# Stepwise mutation of a nanobody against a HicB-like antitoxin

The target was a HicB-like antitoxin domain-containing protein from Pseudomonadota, represented by a sequence that may cover only one domain: MKYLIAIDPGTDDTAFGVVVPDLPGCFSAGDTVEEAIDNAHEAAKLWLETVIDDGGTVPSASPFSALQIKDDYKGWIWAVINVDLSDYPTKQSAY

The starting nanobody (VHH) was: EVQLLESGGGEVQPGGSLRLSCAASGFTISSYFMSWYRQAPGKQREWVSTILFSGNTFYAESVKGRFTISRDNAKNTLYLQMSSLRAEDTAVYYCARHSKGGSPTFAGGNDVWGQGTLVTVKP

Structure prediction before any mutation:
Amino acid sequence: MKYLIAIDPGTDDTAFGVVVPDLPGCFSAGDTVEEAIDNAHEAAKLWLETVIDDGGTVPSASPFSALQIKDDYKGWIWAVINVDLSDYPTKQSAY
Amino acid sequence: EVQLLESGGGEVQPGGSLRLSCAASGFTISSYFMSWYRQAPGKQREWVSTILFSGNTFYAESVKGRFTISRDNAKNTLYLQMSSLRAEDTAVYYCARHSKGGSPTFAGGNDVWGQGTLVTVKP
């Protein structure tokens, strides 16, 4: 599953923050951009595993055009993560 | 030791307001993302709101426009101002600290939880 992530570069005094817009309540952080991305991958994996465990539906990924217009992300950095759930026992369903 | 303690819950009429507090000890709240979650009886724990390092705030769609997350760094305290309360807002409310990185222990990457404060919206 591929999801866009929004990275808050913060200031010189703060870590990088990450929001996964299609996974409500999924956040991560890191001291470097690379660490923030790696942590976002782990946070998203845990988020999706929890949804599957709770019998919920895995959210579909939004196109970049739908996300970039949101004022919340002005000046933020965008990246893509690929979350592999193949190791997780899942009852996969279409959205 | 790292601890979070919620307070400010209680009974309120529909349309009423409450302010929840979360006193943090053992760490500086401005160094972490801080969140509110809630769990209604018989339901799953639900994300409510998060405040980032920068002070940027995010809300679940169900509470947007009615709830406001904030923090007071001098008091090391997180707040949730709730207004226009509805019966469906009845829940135990938890504050949570997001892990700075590494291996998250709960959905959304939270690593420390409070014990919760009950909010009841009654007719």

The site centered on target strand residues F27, S28 and A29, flanked by loops carrying G25, D31 and W76 and by a helical surface including N39, A43 and W47. Initially, binder F33, W47, T50, L52, F58 and H98 surrounded target F27. Numbering is sequential along each chain, and mutations always refer to the binder. All structures were modeled, and every verdict on binding is a prediction from those models rather than a measurement.

Trial 1. S99→P + G101→R altered CDR3 of the starting design, where S99 had no consistent contact and G101 grazed target A29 and N39. The variant ranked about level and was not kept. Binder P99 made no lasting contact either, while R101 met target A15 and formed a salt bridge with target D31. Binder H98 lost its packing on target S28, possibly offsetting the new charge pair.

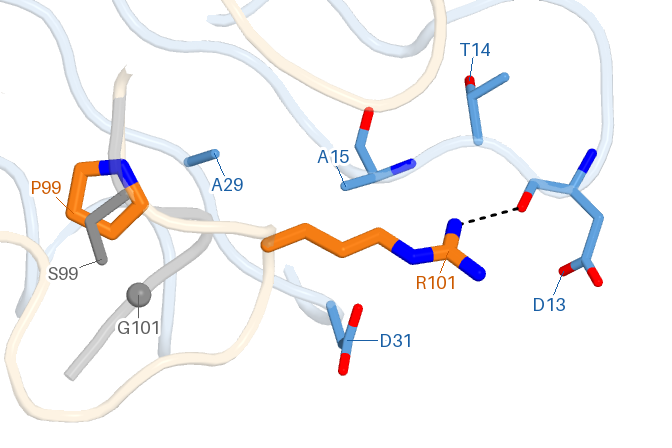
S99→P + G101→R, with the old binder overlaid on the new pose, old side chains gray, new ones orange, and target residues including A15, A29 and D31 blue. Throughout, dashed lines are the polar contacts of just the one model drawn; a bond that most other predictions lack is treated as absent in the text.

Trial 2. G101→R + P104→F replaced the same glycine and a proline with no consistent target contact. This pair outperformed the start in silico and became the current lead. The pose shifted: binder F104 lay against target F27, S28 and A29, and the backbones of binder F104 and G102 hydrogen-bonded to those of target F27 and A29, respectively. Binder R101 bridged to target D31, while binder H98 left the strand. Comparison with trial 1 suggests that phenylalanine helped CDR3 pair with the strand edge, although it was never tested alone.

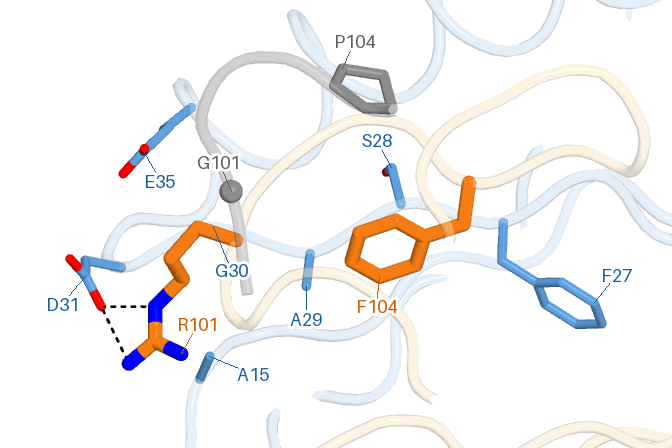
G101→R + P104→F beside target F27, S28, A29 and D31, with the old binder overlaid on the new pose.

Trial 3. T50→Y + S103→H changed a CDR2 threonine resting on target F27 and a CDR3 serine hydrogen-bonded to the target backbone at N39 and A43. The design ranked far worse than the current lead. Binder Y50 reached target V19 and F27, but binder W47 and L52 lost hold of target F27, and the histidine packed without serine's hydrogen bonds. Tyrosine may have crowded an already filled cluster, though either mutation could have contributed.

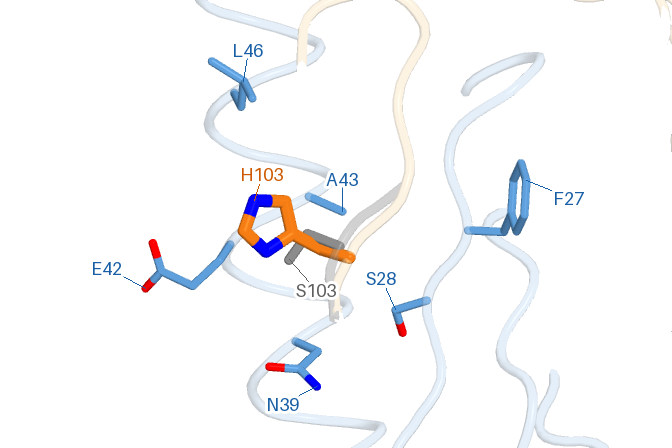
S103→H near target N39, E42 and A43.

Trial 4. F33→L + F53→L exchanged aromatics in CDR1 and CDR2, the first touching target G17, F27 and A29, the second target A15 and A29. The ranking hardly moved, and the current lead stood. Binder L33 covered target F27, S28 and A29, whereas L53 made only glancing contact and binder G102 and S103 lost hydrogen bonds. New contacts from CDR2 to target D8 may have compensated.

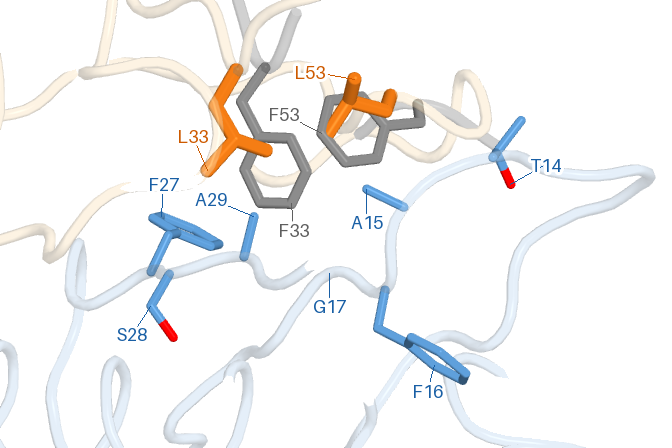
F33→L + F53→L with target A15, G17, F27 and A29.

Trial 5. L52→R + S103→G removed a CDR2 leucine lying on target F27 and W76, along with the serine bonded to the target helix. Together they were expected to hurt binding. Binder R52 gave up those aromatics for a salt bridge with target D8, binder S54 lost its hydrogen bond to that aspartate, and G103 scarcely reached the target. The charge pair apparently could not repay the lost packing and hydrogen bonds.

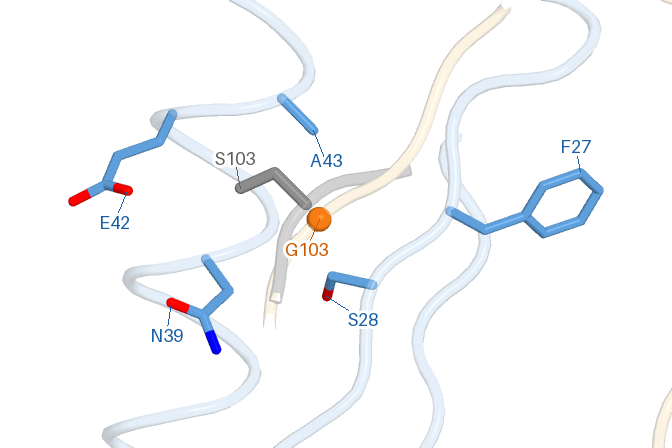
S103→G beside target S28, N39, E42 and A43.

Trial 6. T50→Y + R101→F replaced the threonine on target F27 and the arginine that lay along target A15, G30 and D31 and paired with the aspartate. The variant underperformed by a wide margin in silico. Its pose was too uncertain for contacts to explain the result. Phenylalanine cannot form a salt bridge, and the large drop shared with trial 3 casts suspicion on tyrosine at binder position 50.

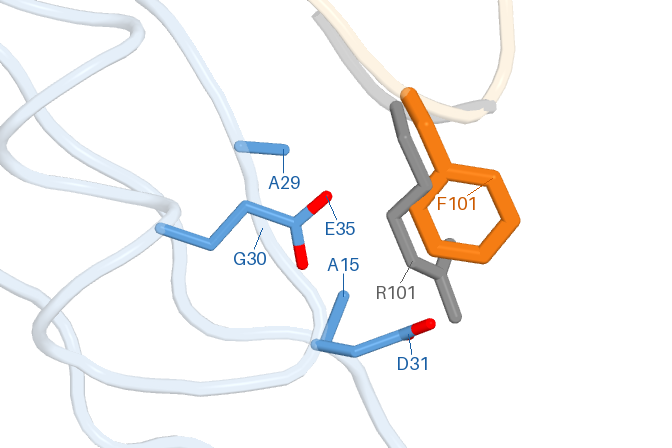
R101→F with target A15, G30 and D31.

Trial 7. G102→D + T105→I altered the CDR3 glycine paired with the backbone of target A29 and a threonine touching target A43 and W47. The result ranked worse. In a shifted pose, binder D102 and I105 only brushed target N39 and L46, respectively. Glycine can adopt backbone angles unfavorable to other residues, which may be what the strand pairing required.

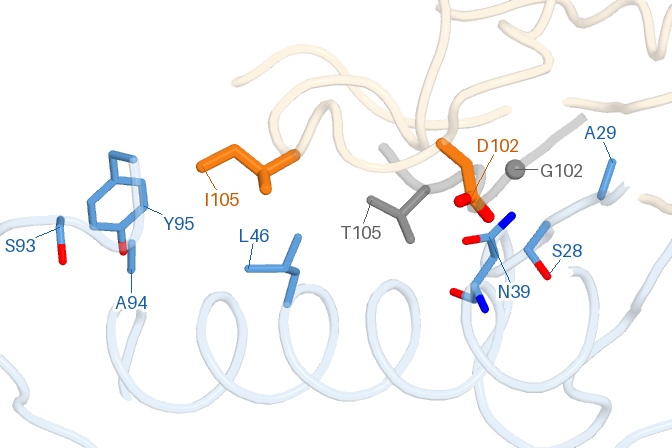
G102→D + T105→I near target A29, N39 and L46, with the old binder overlaid on the new pose.

Trial 8. F53→L + T105→A reduced the side chains lying on target A15 and A29 and on target A43 and W47. Predicted binding was essentially unchanged, so neither was retained. Binder A105 settled against target L46 and W47, and binder F106 gained a backbone hydrogen bond with target G25. Weaker packing by binder L53 and A107 may have canceled those gains.

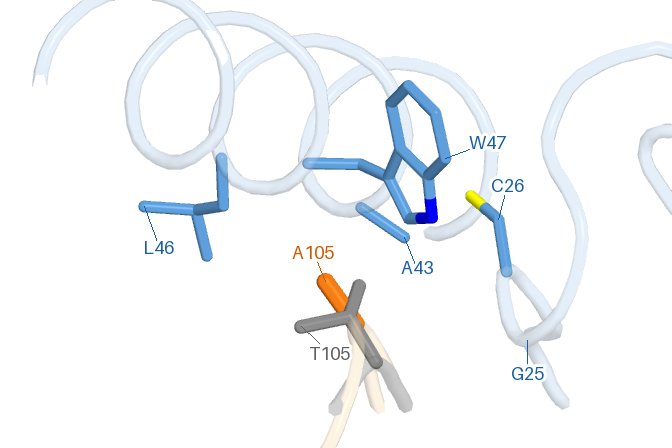
T105→A beside target G25, A43, L46 and W47.

Trial 9. F53→L + A107→Y combined the same CDR2 mutation with replacement of a CDR3 alanine touching target L46 and T50. The combination underperformed the current lead in silico. Binder L53 lost regular contact, Y107 kept only target T50, and neighboring binder F106 came off target T50 and V51. Because F53→L had appeared in neutral trials, bulk at position 107 was the likelier cause.

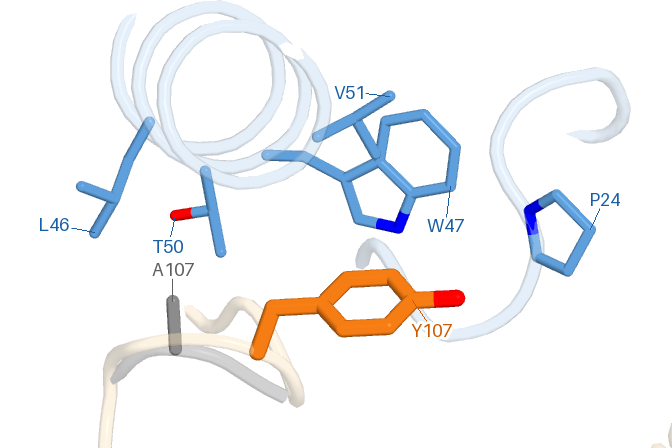
A107→Y near target L46, T50 and V51.

Trial 10. G102→Q + T105→M placed long side chains at the glycine bonded to target A29 and the threonine against target A43 and W47. These mutations were expected to hurt. Binder Q102 found no stable partner, M105 rested on target L46, and binder R101, F104 and F106 each lost some packing. As in trial 7, losing glycine coincided with losing its backbone bond, which plausibly loosened the surrounding loop.

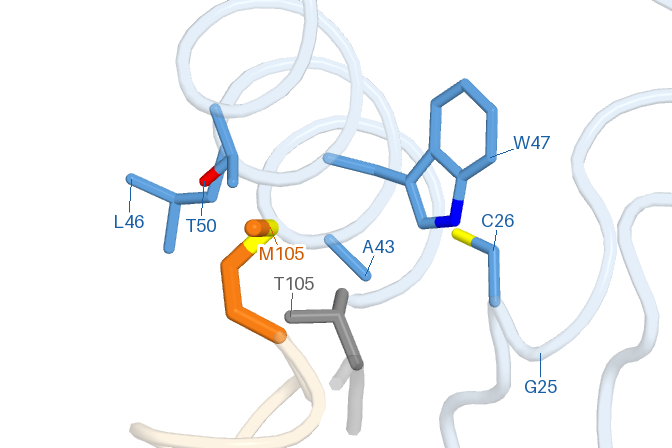
T105→M with target A43, L46 and W47.

Trial 11. R101→H + A107→W changed the arginine paired with target D31 and the alanine on target L46 and T50. The design ranked below the current lead. Binder H101 reached target D31 through a hydrogen bond instead of a salt bridge, and W107 only skimmed target T50. Histidine's largely neutral ring and a poor fit for the bulky indole were both possible causes.

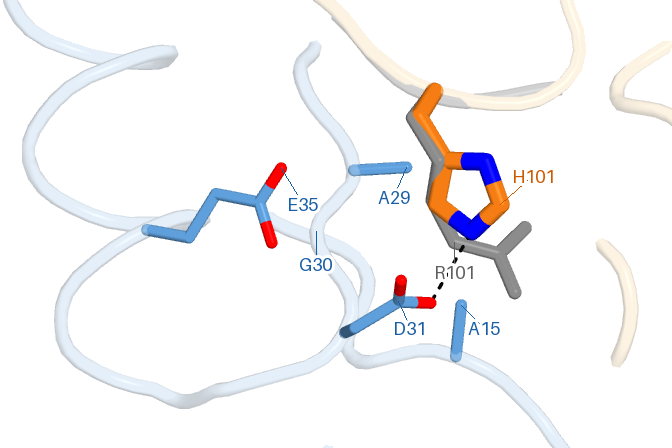
R101→H beside target A15, G30 and D31.

Trial 12. N56→H + T105→A replaced a CDR2 asparagine touching target W76 and the threonine on target A43 and W47. The variant ranked better and was carried forward as the current lead. Binder H56 stayed on target W76, A105 met target L46 and W47, and binder F106 again bonded to the backbone of target G25. Alanine probably let the loop sit closer. The difference from trial 8 could reflect histidine's ring against the tryptophan, retention of binder F53, or both.

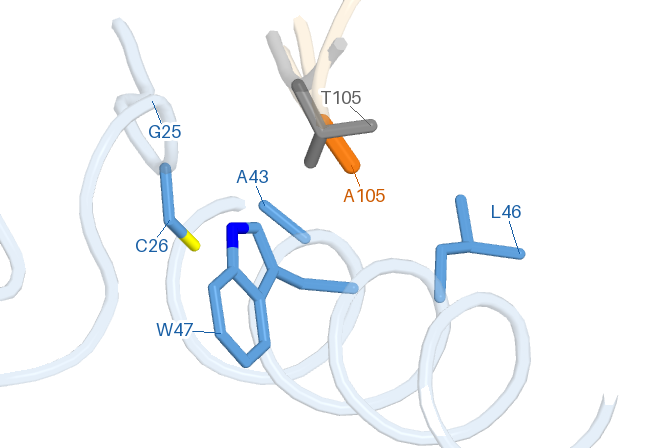
T105→A near target G25, A43, L46 and W47.

Trial 13. S103→H + F106→W enlarged the serine, now hydrogen-bonded to target N39 and E42, and a CDR3 phenylalanine covering target W47, T50 and V51. In silico, the pair underperformed. Binder H103 made only marginal contact, while W106 retained target W47 but lacked the backbone bond to target G25. The larger rings may have kept the loop from seating against the helix.

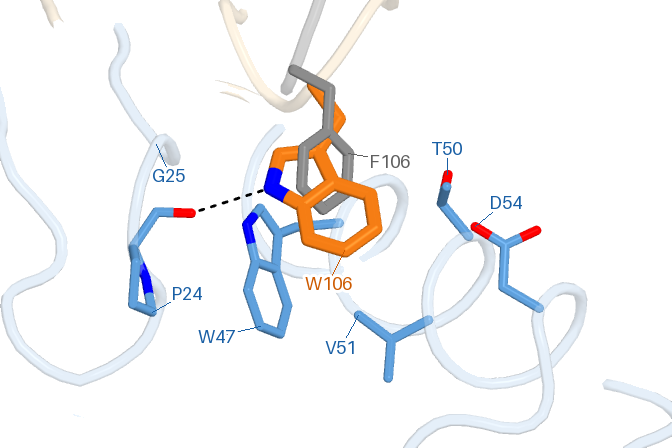
F106→W with target G25, W47, T50 and V51.

Trial 14. T50→M + R101→H altered the threonine against target F27 and the arginine bridging to target D31. A worse ranking followed. Binder M50 still touched target F27, but binder F33 lost that contact and binder W47 left target P24 and G25. The histidine lay on target G30 with no salt bridge. Crowding at binder position 50, as suspected for tyrosine, and loss of charge could each have contributed.

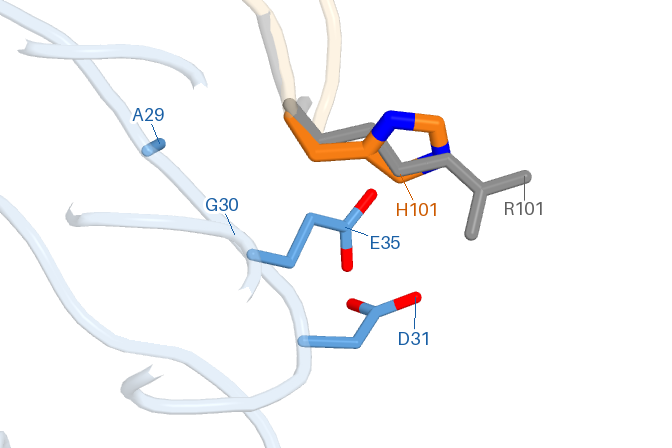
R101→H near target A29, G30 and D31.

Trial 15. F58→W + F104→N changed the CDR2 ring set among target V19, F27, Y73 and W76 and the CDR3 ring lying along target F27, S28 and A29. The mutations were expected to hurt severely. Binder W58 traded target W76 for D72, whereas N104 lost both the strand packing and the backbone bond, merely grazing target E42. That broader disruption points toward position 104, without isolating it.

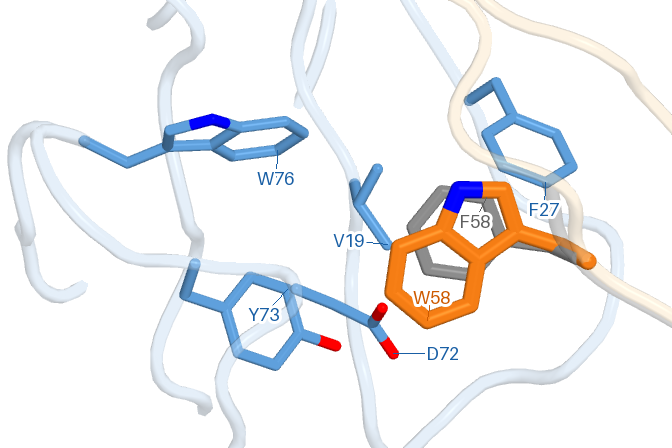
F58→W among target V19, F27, D72, Y73 and W76.

Trial 16. L52→V + F58→T shortened CDR2 residues that both touched target F27 and W76, with F58 also reaching target V19 and Y73. This design ranked worse. Binder V52 kept only target W76, and T58 only target F27. The smaller side chains probably left the hydrophobic patch underfilled, despite new contacts from binder F53 and S54.

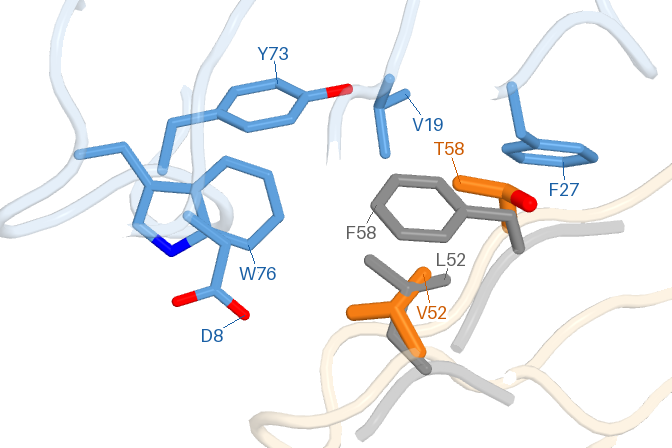
L52→V + F58→T beside target V19, F27, Y73 and W76.

Trial 17. A105→Y + F106→W added bulk where alanine met target L46 and W47 and phenylalanine met target W47, T50 and V51. The variant underperformed in silico. Both new side chains kept those partners, but binder W106 hydrogen-bonded to the backbone of target W47 and lacked the pairing with target G25. Trial 13 lost the same bond, suggesting that tryptophan here displaced the loop backbone.

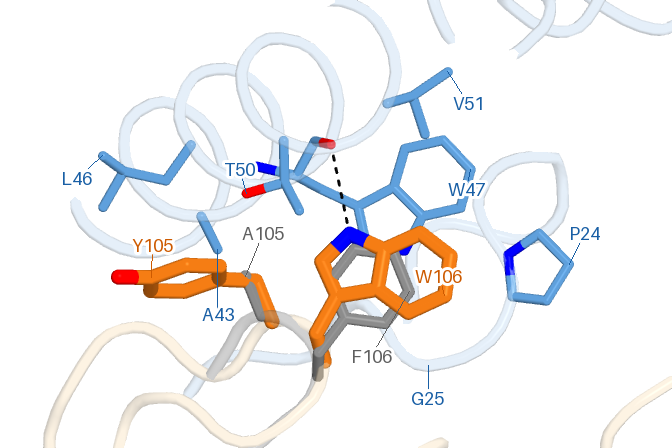
A105→Y + F106→W with target G25, L46, W47, T50 and V51.

Trial 18. S103→P + F106→L replaced the serine bonded to target N39 and E42 and the phenylalanine on target W47, T50 and V51. The pair outperformed the current lead in silico and took its place. Binder P103 nestled against target N39, E42, A43 and L46, and A105 gained target A43. Binder L106 preserved the bond to target G25 and the packing on target W47 and T50. Proline's compact ring may have stiffened the loop and repaid the lost hydrogen bonds through packing, though leucine's share is unknown.

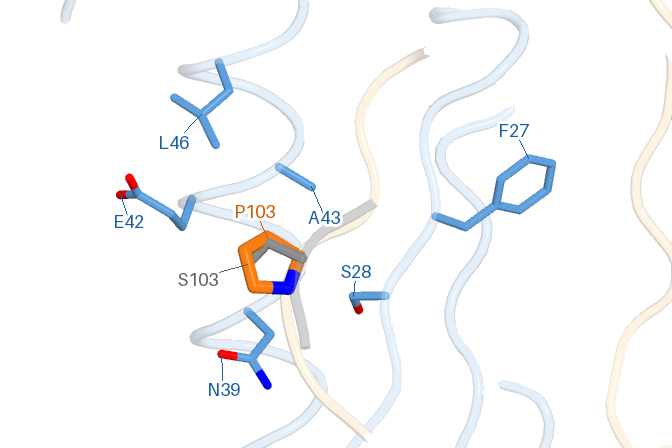
S103→P beside target N39, E42, A43 and L46.

Trial 19. F58→H + R101→Q changed the ring contacting target V19, F27, Y73 and W76 and the arginine lying along target A29, G30 and D31. The outcome was a far worse ranking. Binder H58 lost target W76, and Q101 offered target D31 only a hydrogen bond. A more polar ring in the hydrophobic patch, together with loss of arginine's salt bridge and packing, likely accounted for the drop.

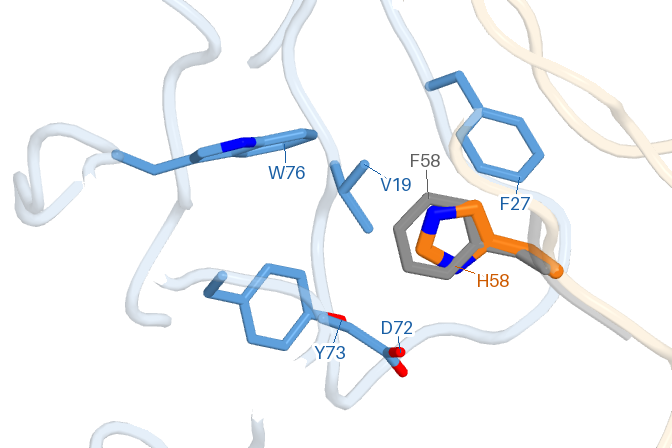
F58→H among target V19, F27, Y73 and W76.

The best design came from trial 18 and carried N56→H + G101→R + S103→P + P104→F + T105→A + F106→L, accumulated in trials 2, 12 and 18. It ranked far better than the start, and its interface was predicted with confidence. Its sequence was: EVQLLESGGGEVQPGGSLRLSCAASGFTISSYFMSWYRQAPGKQREWVSTILFSGHTFYAESVKGRFTISRDNAKNTLYLQMSSLRAEDTAVYYCARHSKRGPFALAGGNDVWGQGTLVTVKP

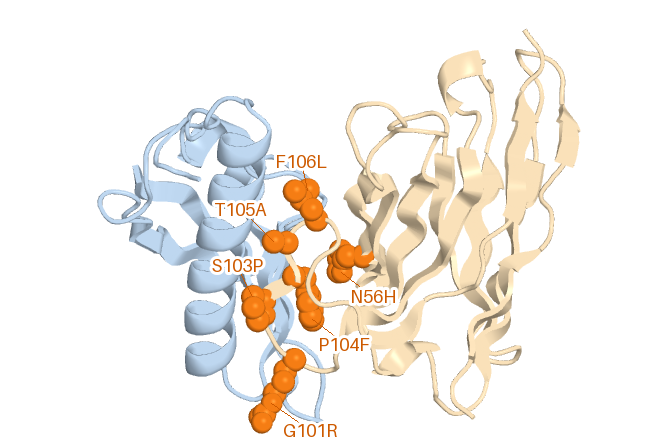
The whole final complex, with the target pale blue, the binder pale orange and side chains that differ from the start shown as orange spheres.

Because mutations were made in pairs, preferences at single positions remain inferences. The predictions favored a binder that enclosed target F27 in a largely hydrophobic cluster, supplied here by binder F33, W47, T50, L52 and F58. Within it, they preferred a small residue at 50, leucine at 52 and phenylalanine at 58, with binder H56 alongside on target W76.

They also favored a CDR3 whose backbone paired with target A29, F27 and G25 through binder positions 102, 104 and 106. That arrangement went with glycine at 102, phenylalanine at 104 and a moderate hydrophobic side chain such as leucine at 106. Arginine at binder position 101 complemented target D31, and compact binder residues, proline at 103 and alanine at 105, suited the target helix.

The models disfavored designs that added bulk at binder positions 50, 105, 106 or 107, placed histidine or glycine at 103, gave 102 a side chain, removed the charge at 101, or put polar residues at 52, 58 or 104.